# A minibinder against a C-CAP/cofactor C-like domain

A tyrosine in a β-strand of the target offers a binder two things at once: a backbone to pair with and an aromatic ring to cover. It belongs to a C-CAP/cofactor C-like domain-containing protein from Protostomia, here faced by a 75-residue minibinder. All structures and binding changes are computed predictions, unconfirmed by measurement.

Target sequence: MKENYKGNKEITVNVNQIKESIYIYKCTDSVVNVKGKTNSIVLDNCNKTALLFESVISSVDVVNCQRVQVQVTGLMPTINIDKTDGCQVYLSEESKSAEIITAKSSEMNILVPSSDGDYTEYAVPEQFKTTFTGKGLTTTVNDLA

Starting binder: QEEEEIARIADRLFAKKFKGKITAREAIREFRRVLEKVAKYFPGAGEELIEKIIRRLFRRILKKYGNIIFVSDDQ

Predicted starting complex, target first:
Amino acid sequence: MKENYKGNKEITVNVNQIKESIYIYKCTDSVVNVKGKTNSIVLDNCNKTALLFESVISSVDVVNCQRVQVQVTGLMPTINIDKTDGCQVYLSEESKSAEIITAKSSEMNILVPSSDGDYTEYAVPEQFKTTFTGKGLTTTVNDLA
Amino acid sequence: QEEEEIARIADRLFAKKFKGKITAREAIREFRRVLEKVAKYFPGAGEELIEKIIRRLFRRILKKYGNIIFVSDDQ
């Protein structure tokens, strides 16, 4: 369920062939609905924008974005979140196992559908502890609650 | 005119890279690369003008070479 955005621009993209990819650039205060299965989707330099889509074969990339939402109803194998502050990812039953890869990003939450029809929200780690072990480095999540 | 020169240089920069099918990740890199280079060539031109010109050209290139649908809220 997306937030109520007064004045949001709604953009519908119809994918005719699964080999097509979608490149979404510099959308602000927008909702982008992608209909059909596509190879990949990119959100680039978007702000206060929601992406709603059915399935991707490869991945979704979120790069240089702020306050974005990504909602998949079908399959999404991987989502990459890079240089982004504020990203809410709503998974589907089919995408619960998605790989979530993050770099240089903050305020990221993954919302996983539960059996009662609600979502359970999980914050993506942003803080890490690295120590020298005498033979190399070991990195763990610095989960201080 | 400066706008025509911006478009010509951007077109040349894109032509060097887009000679076959491209992926969305490649498209992101090339769009940013061309934007940065053109901005250096025209430091007095506004970023919005440069971006608008390059975006228009890039949309045609993506359709031709990438099977990529370009989406913006100014479309």

That tyrosine is Tyr23, and target Tyr25 lies beside it. Binder Ile69 and Val71 hydrogen-bond to the backbone of their strand, while binder Phe31, Phe58 and Phe70 gather around the rings. From the binder's second helix, Arg25 and Arg32 form salt bridges with target Asp61 and Asp44, respectively. Each candidate is made from, and compared with, the best design so far, called the reference.

1. On this prediction, Ile28→Arg/Arg32→His would make binding much stronger. Both positions lie in the second helix. Arg28 keeps the isoleucine's contacts with target Tyr23 and Val42 and extends to Asp44 and Val63, while His32 replaces the salt bridge to target Asp44 with a hydrogen bond. A long, positively tipped side chain plausibly suits a nonpolar patch bordered by an acid, although neither substitution is isolated. This candidate becomes the reference.

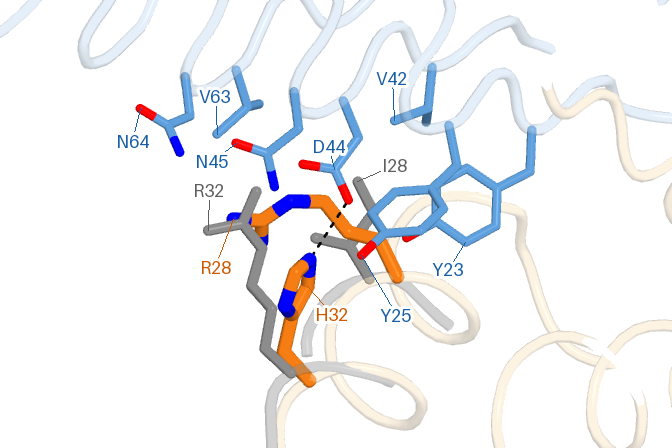
Ile28→Arg/Arg32→His near target Tyr23, Val42, Asp44 and Val63, with old side chains gray, new ones orange and target residues blue. Only one of the repeated predictions is pictured each time, with dashes for its possible hydrogen bonds; only those that persist from model to model count as bonds in the text.

2. Modeling suggests that, upon Arg25→Tyr/Asp73→Glu, the binder loses a great deal of affinity. The new tyrosine rests against target Asp61 but cannot reproduce the arginine's salt bridge. In the loop after the binder's strand, Glu73 leaves target Cys27 and engages Thr28 more fully. The lost charge pair is a likely cause, though the loop may contribute.

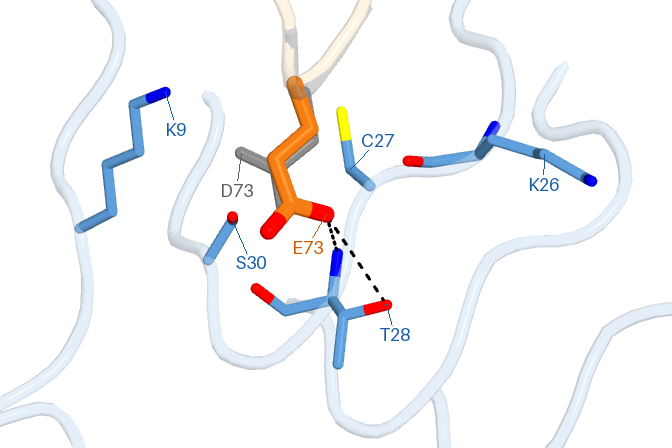
Asp73→Glu beside target Lys9, Cys27 and Thr28.

3. Built from the reference, the Arg28→Glu/Glu51→Ile candidate is predicted to be by far the weaker binder. Glu28 still meets target Tyr23 and Val42, but loses Val63 and brings negative charge close to Asp44. In the third helix, Ile51 touches target Lys26 and gives up the glutamate's hydrogen bond and packing with target Tyr25. Repulsion and the lost bond could both matter.

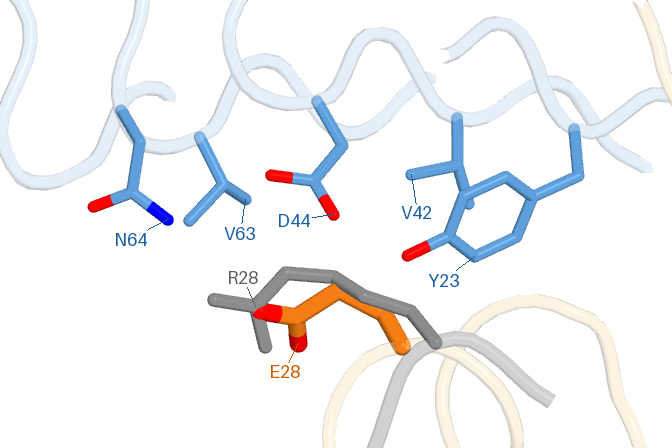
Arg28→Glu among target Tyr23, Val42, Asp44 and Val63.

4. For Phe70→Lys, the computed binding outlook is strongly negative. In the reference, this strand phenylalanine lies against both target Tyr23 and Tyr25. The candidate cannot be placed reliably on the target, so the lysine's contacts are unknown. A flexible, charged chain is presumably a poor replacement for a ring in this aromatic cluster.

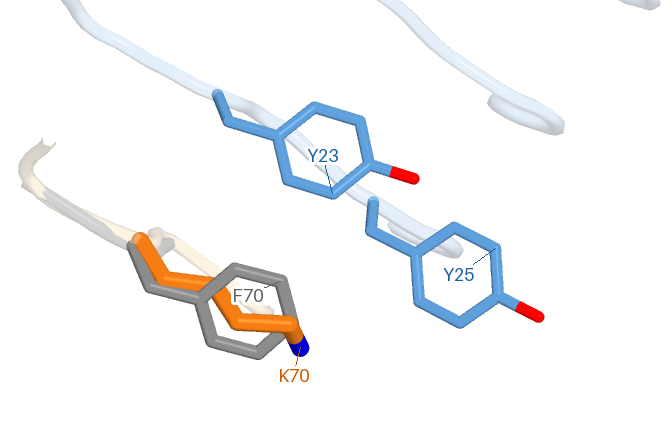
Phe70→Lys with target Tyr23 and Tyr25.

5. Arg28→Lys/Gly66→Ser would, as predicted, leave binding about the same. Lys28 retains target Tyr23 and Asp44 while letting go of Val42 and Val63. In the loop before the binder's strand, Gly66 only grazes target Glu20, and serine finds no lasting partner. Positive charge on a long chain may matter more at binder position 28 than arginine's exact shape. The reference stands.

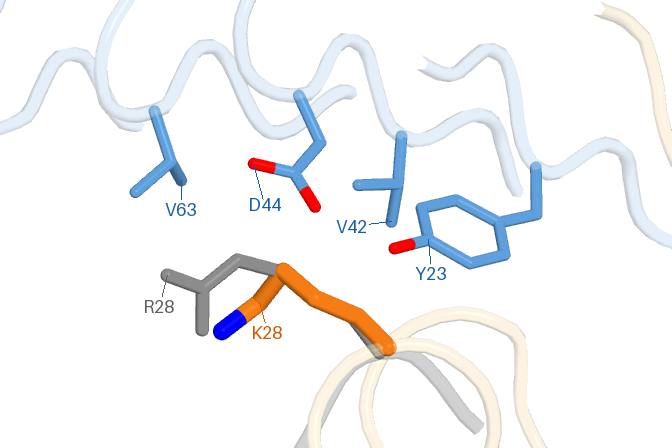
Arg28→Lys near target Tyr23, Val42, Asp44 and Val63.

6. Upon Tyr65→Gln, the modeled binder gains affinity. Neither side chain, at the end of the third helix, holds a persistent contact with the target, and elsewhere binder Ala24 loses touch with target Val42. The contacts do not explain the gain. Gln65 is carried forward in the new reference.

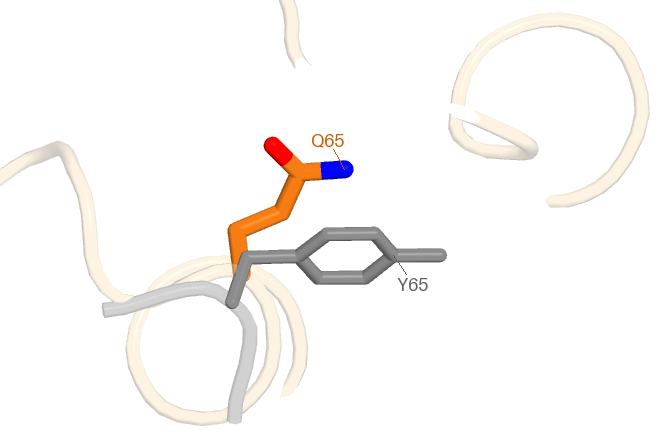
Tyr65→Gln, with no target residue near enough to be drawn.

7. The Ile68→Val/Asp73→Ala candidate is expected to bind neither more nor less tightly than the reference. Valine, like isoleucine at this strand position, only brushes target Ser21 and Tyr23. Ala73 loses the aspartate's hydrogen bond to the target Thr28 backbone and most of its contact with Cys27, while binder Ala24 gains contacts with target Ser21 and Tyr23. Either the aspartate contributes little or the changes offset each other. Neither substitution is kept.

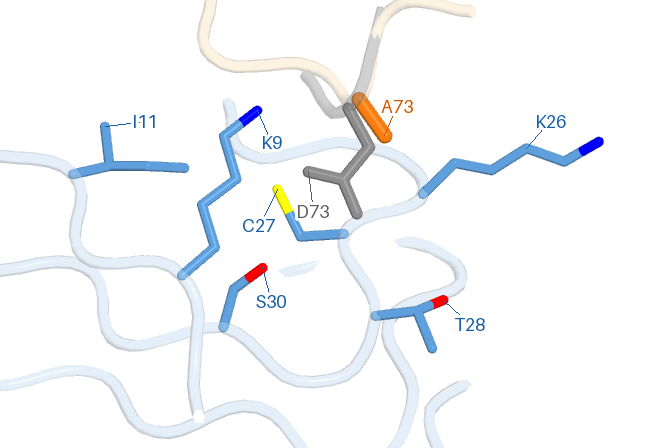
Asp73→Ala beside target Lys26, Cys27 and Thr28.

8. The predicted binding outlook for Phe31→Met/Glu51→Trp is negative. Met31, in the second helix, touches target Tyr23 as well as the phenylalanine's partner, Tyr25. Trp51 stays against target Tyr25 but lacks the glutamate's hydrogen bond. Losing that bond or the phenyl ring may outweigh the gains, which include a salt bridge from binder Arg28 to target Asp44.

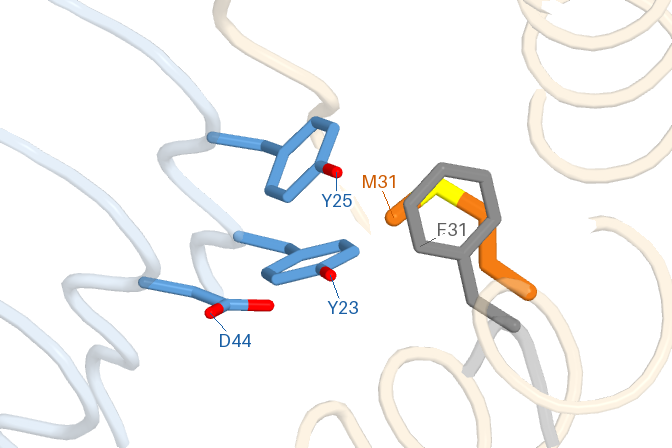
Phe31→Met with target Tyr23, Tyr25 and Asp44.

9. On this prediction, Leu35→Phe/Arg55→Gly would make binding much weaker. Leu35, in the second helix, skims target Tyr25, whereas phenylalanine makes no stable contact. Gly55 largely gives up the arginine's contact with that ring, though it also removes a positive charge near target Lys26. Glycine may loosen the third helix, or the larger Phe35 may disturb the binder's packing; their effects cannot be separated.

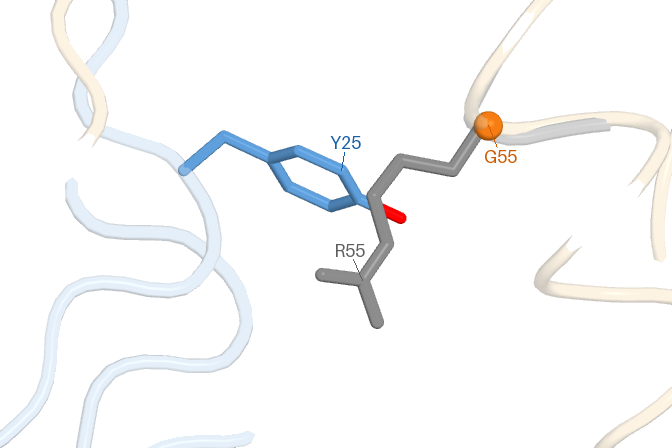
Arg55→Gly near target Tyr25, with the old binder laid onto the new pose.

10. Modeling suggests that, upon Val71→Met, the binder retains its affinity. Methionine preserves the strand's backbone bonds to target Tyr23 and Tyr25 and its contacts with Ile11 and Ile24, and also reaches target Val13 and Val32. This hydrophobic patch seems to accept a longer chain without rewarding the extra reach. The reference keeps valine.

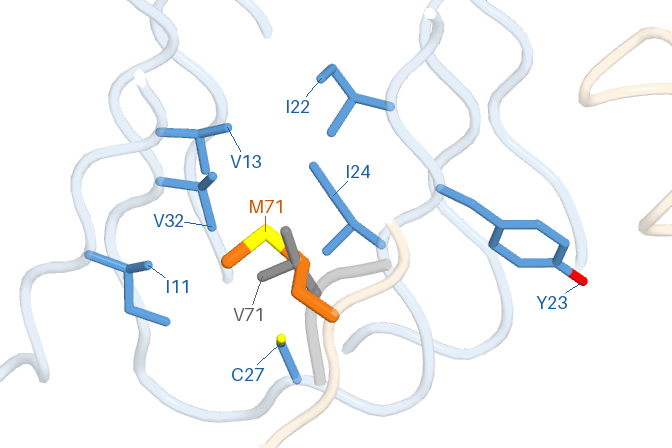
Val71→Met among target Ile11, Val13, Ile24 and Val32.

11. Built from the reference, the Gly66→Phe candidate is computed to be neither the stronger nor the weaker binder. Glycine's faint contact with target Glu20 disappears, and the ring settles on no target residue. Small gains and losses occur elsewhere, but this loop position appears peripheral. The substitution is set aside.

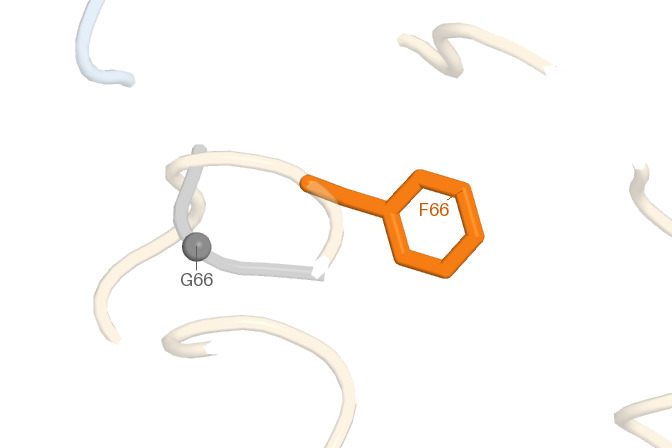
Gly66→Phe, with no target residue close enough to appear.

12. For Arg25→Tyr/Gly66→Glu, the modeled binding outlook is strongly negative. The arginine's salt bridge to target Asp61 and hydrogen bond to Ser59 give way to simple contact between tyrosine and Asp61. Glu66 has no regular partner. Binder Arg28 turns from target Asp44 to pair with Asp61, apparently without compensating. Together with candidate 2, this implicates the loss of Arg25, although neither tests it alone.

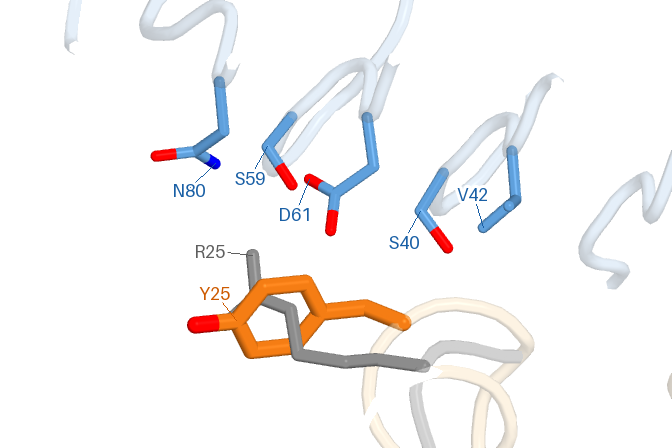
Arg25→Tyr near target Val42, Ser59 and Asp61.

13. Glu51→Gln/Ile69→Leu would, as predicted, weaken binding. Gln51 keeps the hydrogen bond to target Tyr25 but no longer lies snugly against it. In the strand, Leu69 matches the isoleucine's backbone bonds and its contacts with target Val13 and Ile22. The cost may come from lost packing or charge at binder position 51, or from leucine's lower preference for strands.

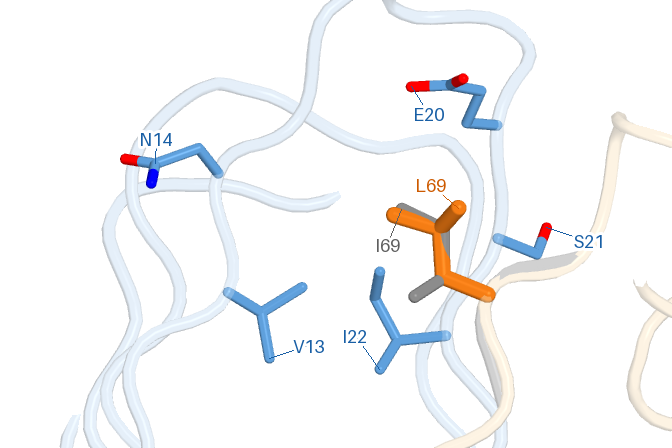
Ile69→Leu beside target Val13, Ser21 and Ile22.

14. Upon Val71→Ile/Asp73→Tyr, the modeled binder gains affinity. Ile71 adds target Val13 to the valine's contacts and remains β-branched, a shape suited to strands. Tyr73 leaves target Cys27 and Thr28 to lie against Tyr25 and Lys26, forming a backbone hydrogen bond with target Tyr25. Fuller hydrophobic packing and extended strand pairing may each help. Both substitutions enter the reference.

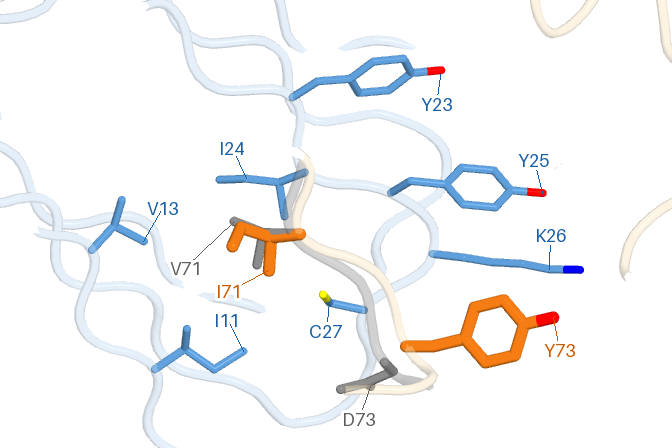
Val71→Ile/Asp73→Tyr with target Ile11, Val13, Ile24, Tyr25 and Lys26.

15. The Ile71→Met candidate, built from this new reference, is predicted to be the weaker binder. Methionine meets the same target residues, Ile11, Val13 and Ile24, and keeps the backbone pairing, though binder Gln75 loses its hydrogen bond to target Lys9. Since methionine matches valine in candidate 10, isoleucine's advantage may lie in combining branching with greater bulk.

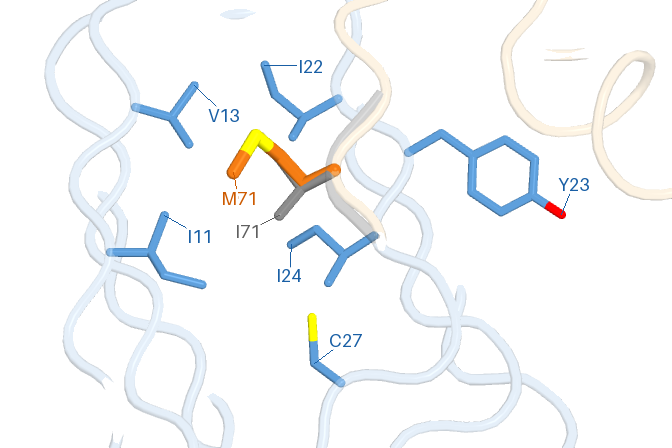
Ile71→Met among target Ile11, Val13 and Ile24.

16. The computed binding outlook for Ile68→Asp is strongly negative. Ile68 has only glancing contact with target Ser21 and Tyr23, and the candidate yields no dependable bound arrangement, so contacts offer little explanation. As valine is tolerated in candidate 7, a nonpolar, β-branched residue may be needed to hold the binder's own strand in shape.

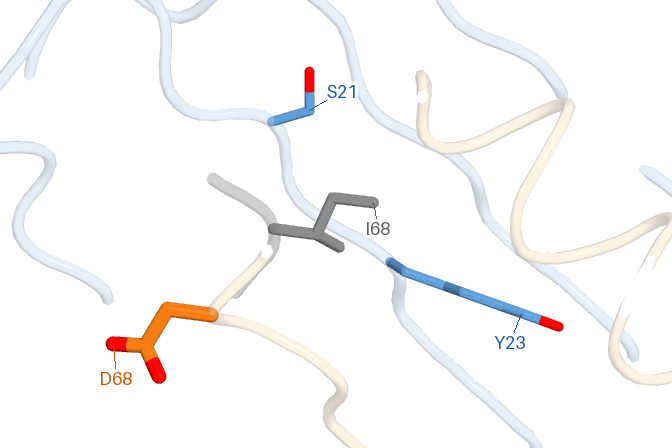
Ile68→Asp near target Ser21 and Tyr23, with the candidate laid onto the earlier design's pose.

17. On this prediction, Ile71→Met/Ser72→Ile would make binding weaker. Met71 additionally reaches target Val32, and its strand neighbor Ile72 leans on target Tyr25 as serine does. Binder Tyr73, however, loses its backbone bond to target Tyr25 and its contact with Lys26. Methionine alone is unfavorable in candidate 15, so Ile72 need not be responsible.

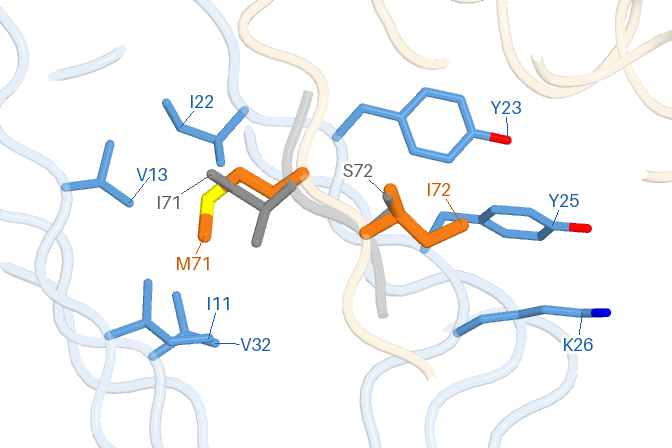
Ile71→Met/Ser72→Ile with target Ile11, Val13, Tyr25, Lys26 and Val32.

The best design overall is candidate 14, which carries Ile28→Arg/Arg32→His/Tyr65→Gln/Val71→Ile/Asp73→Tyr. It is predicted to bind far more strongly than the starting design, and its interface is modeled with confidence.

Final binder: QEEEEIARIADRLFAKKFKGKITAREARREFHRVLEKVAKYFPGAGEELIEKIIRRLFRRILKKQGNIIFISYDQ

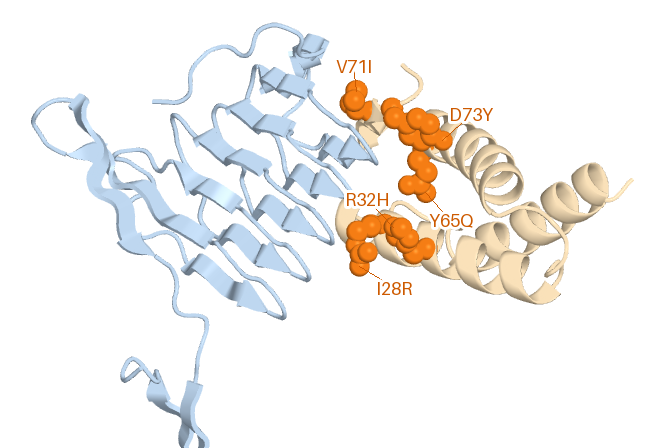
The whole final complex, with the target pale blue, the binder pale orange and side chains that differ from the start as orange spheres.

The predictions favor a binder that pairs a strand with the target backbone from Ser21 to Tyr25. Along this binder strand they prefer nonpolar, β-branched residues at 68 and probably 69, phenylalanine at 70 against the target's tyrosines, and isoleucine at 71 against target Ile11, Val13 and Ile24, accompanied by tyrosine at 73. Binder Phe31, Glu51, Arg55 and Phe58 complete the cover over target Tyr23 and Tyr25, although the first three are varied only alongside other substitutions and the last is untested.

Over the target's acidic patch, the predictions favor binder Arg25 facing Asp61 and a long, positive side chain at binder position 28 near Asp44, with His32 alongside. Binder position 66 appears permissive, and glutamine is preferred to tyrosine at 65 for reasons the contacts leave open. The clearest things to avoid in the binder are aspartate at 68, lysine at 70 and methionine in place of Ile71. Paired substitutions also argue against tyrosine at 25, an acid at 28, replacement of Glu51 and glycine at 55.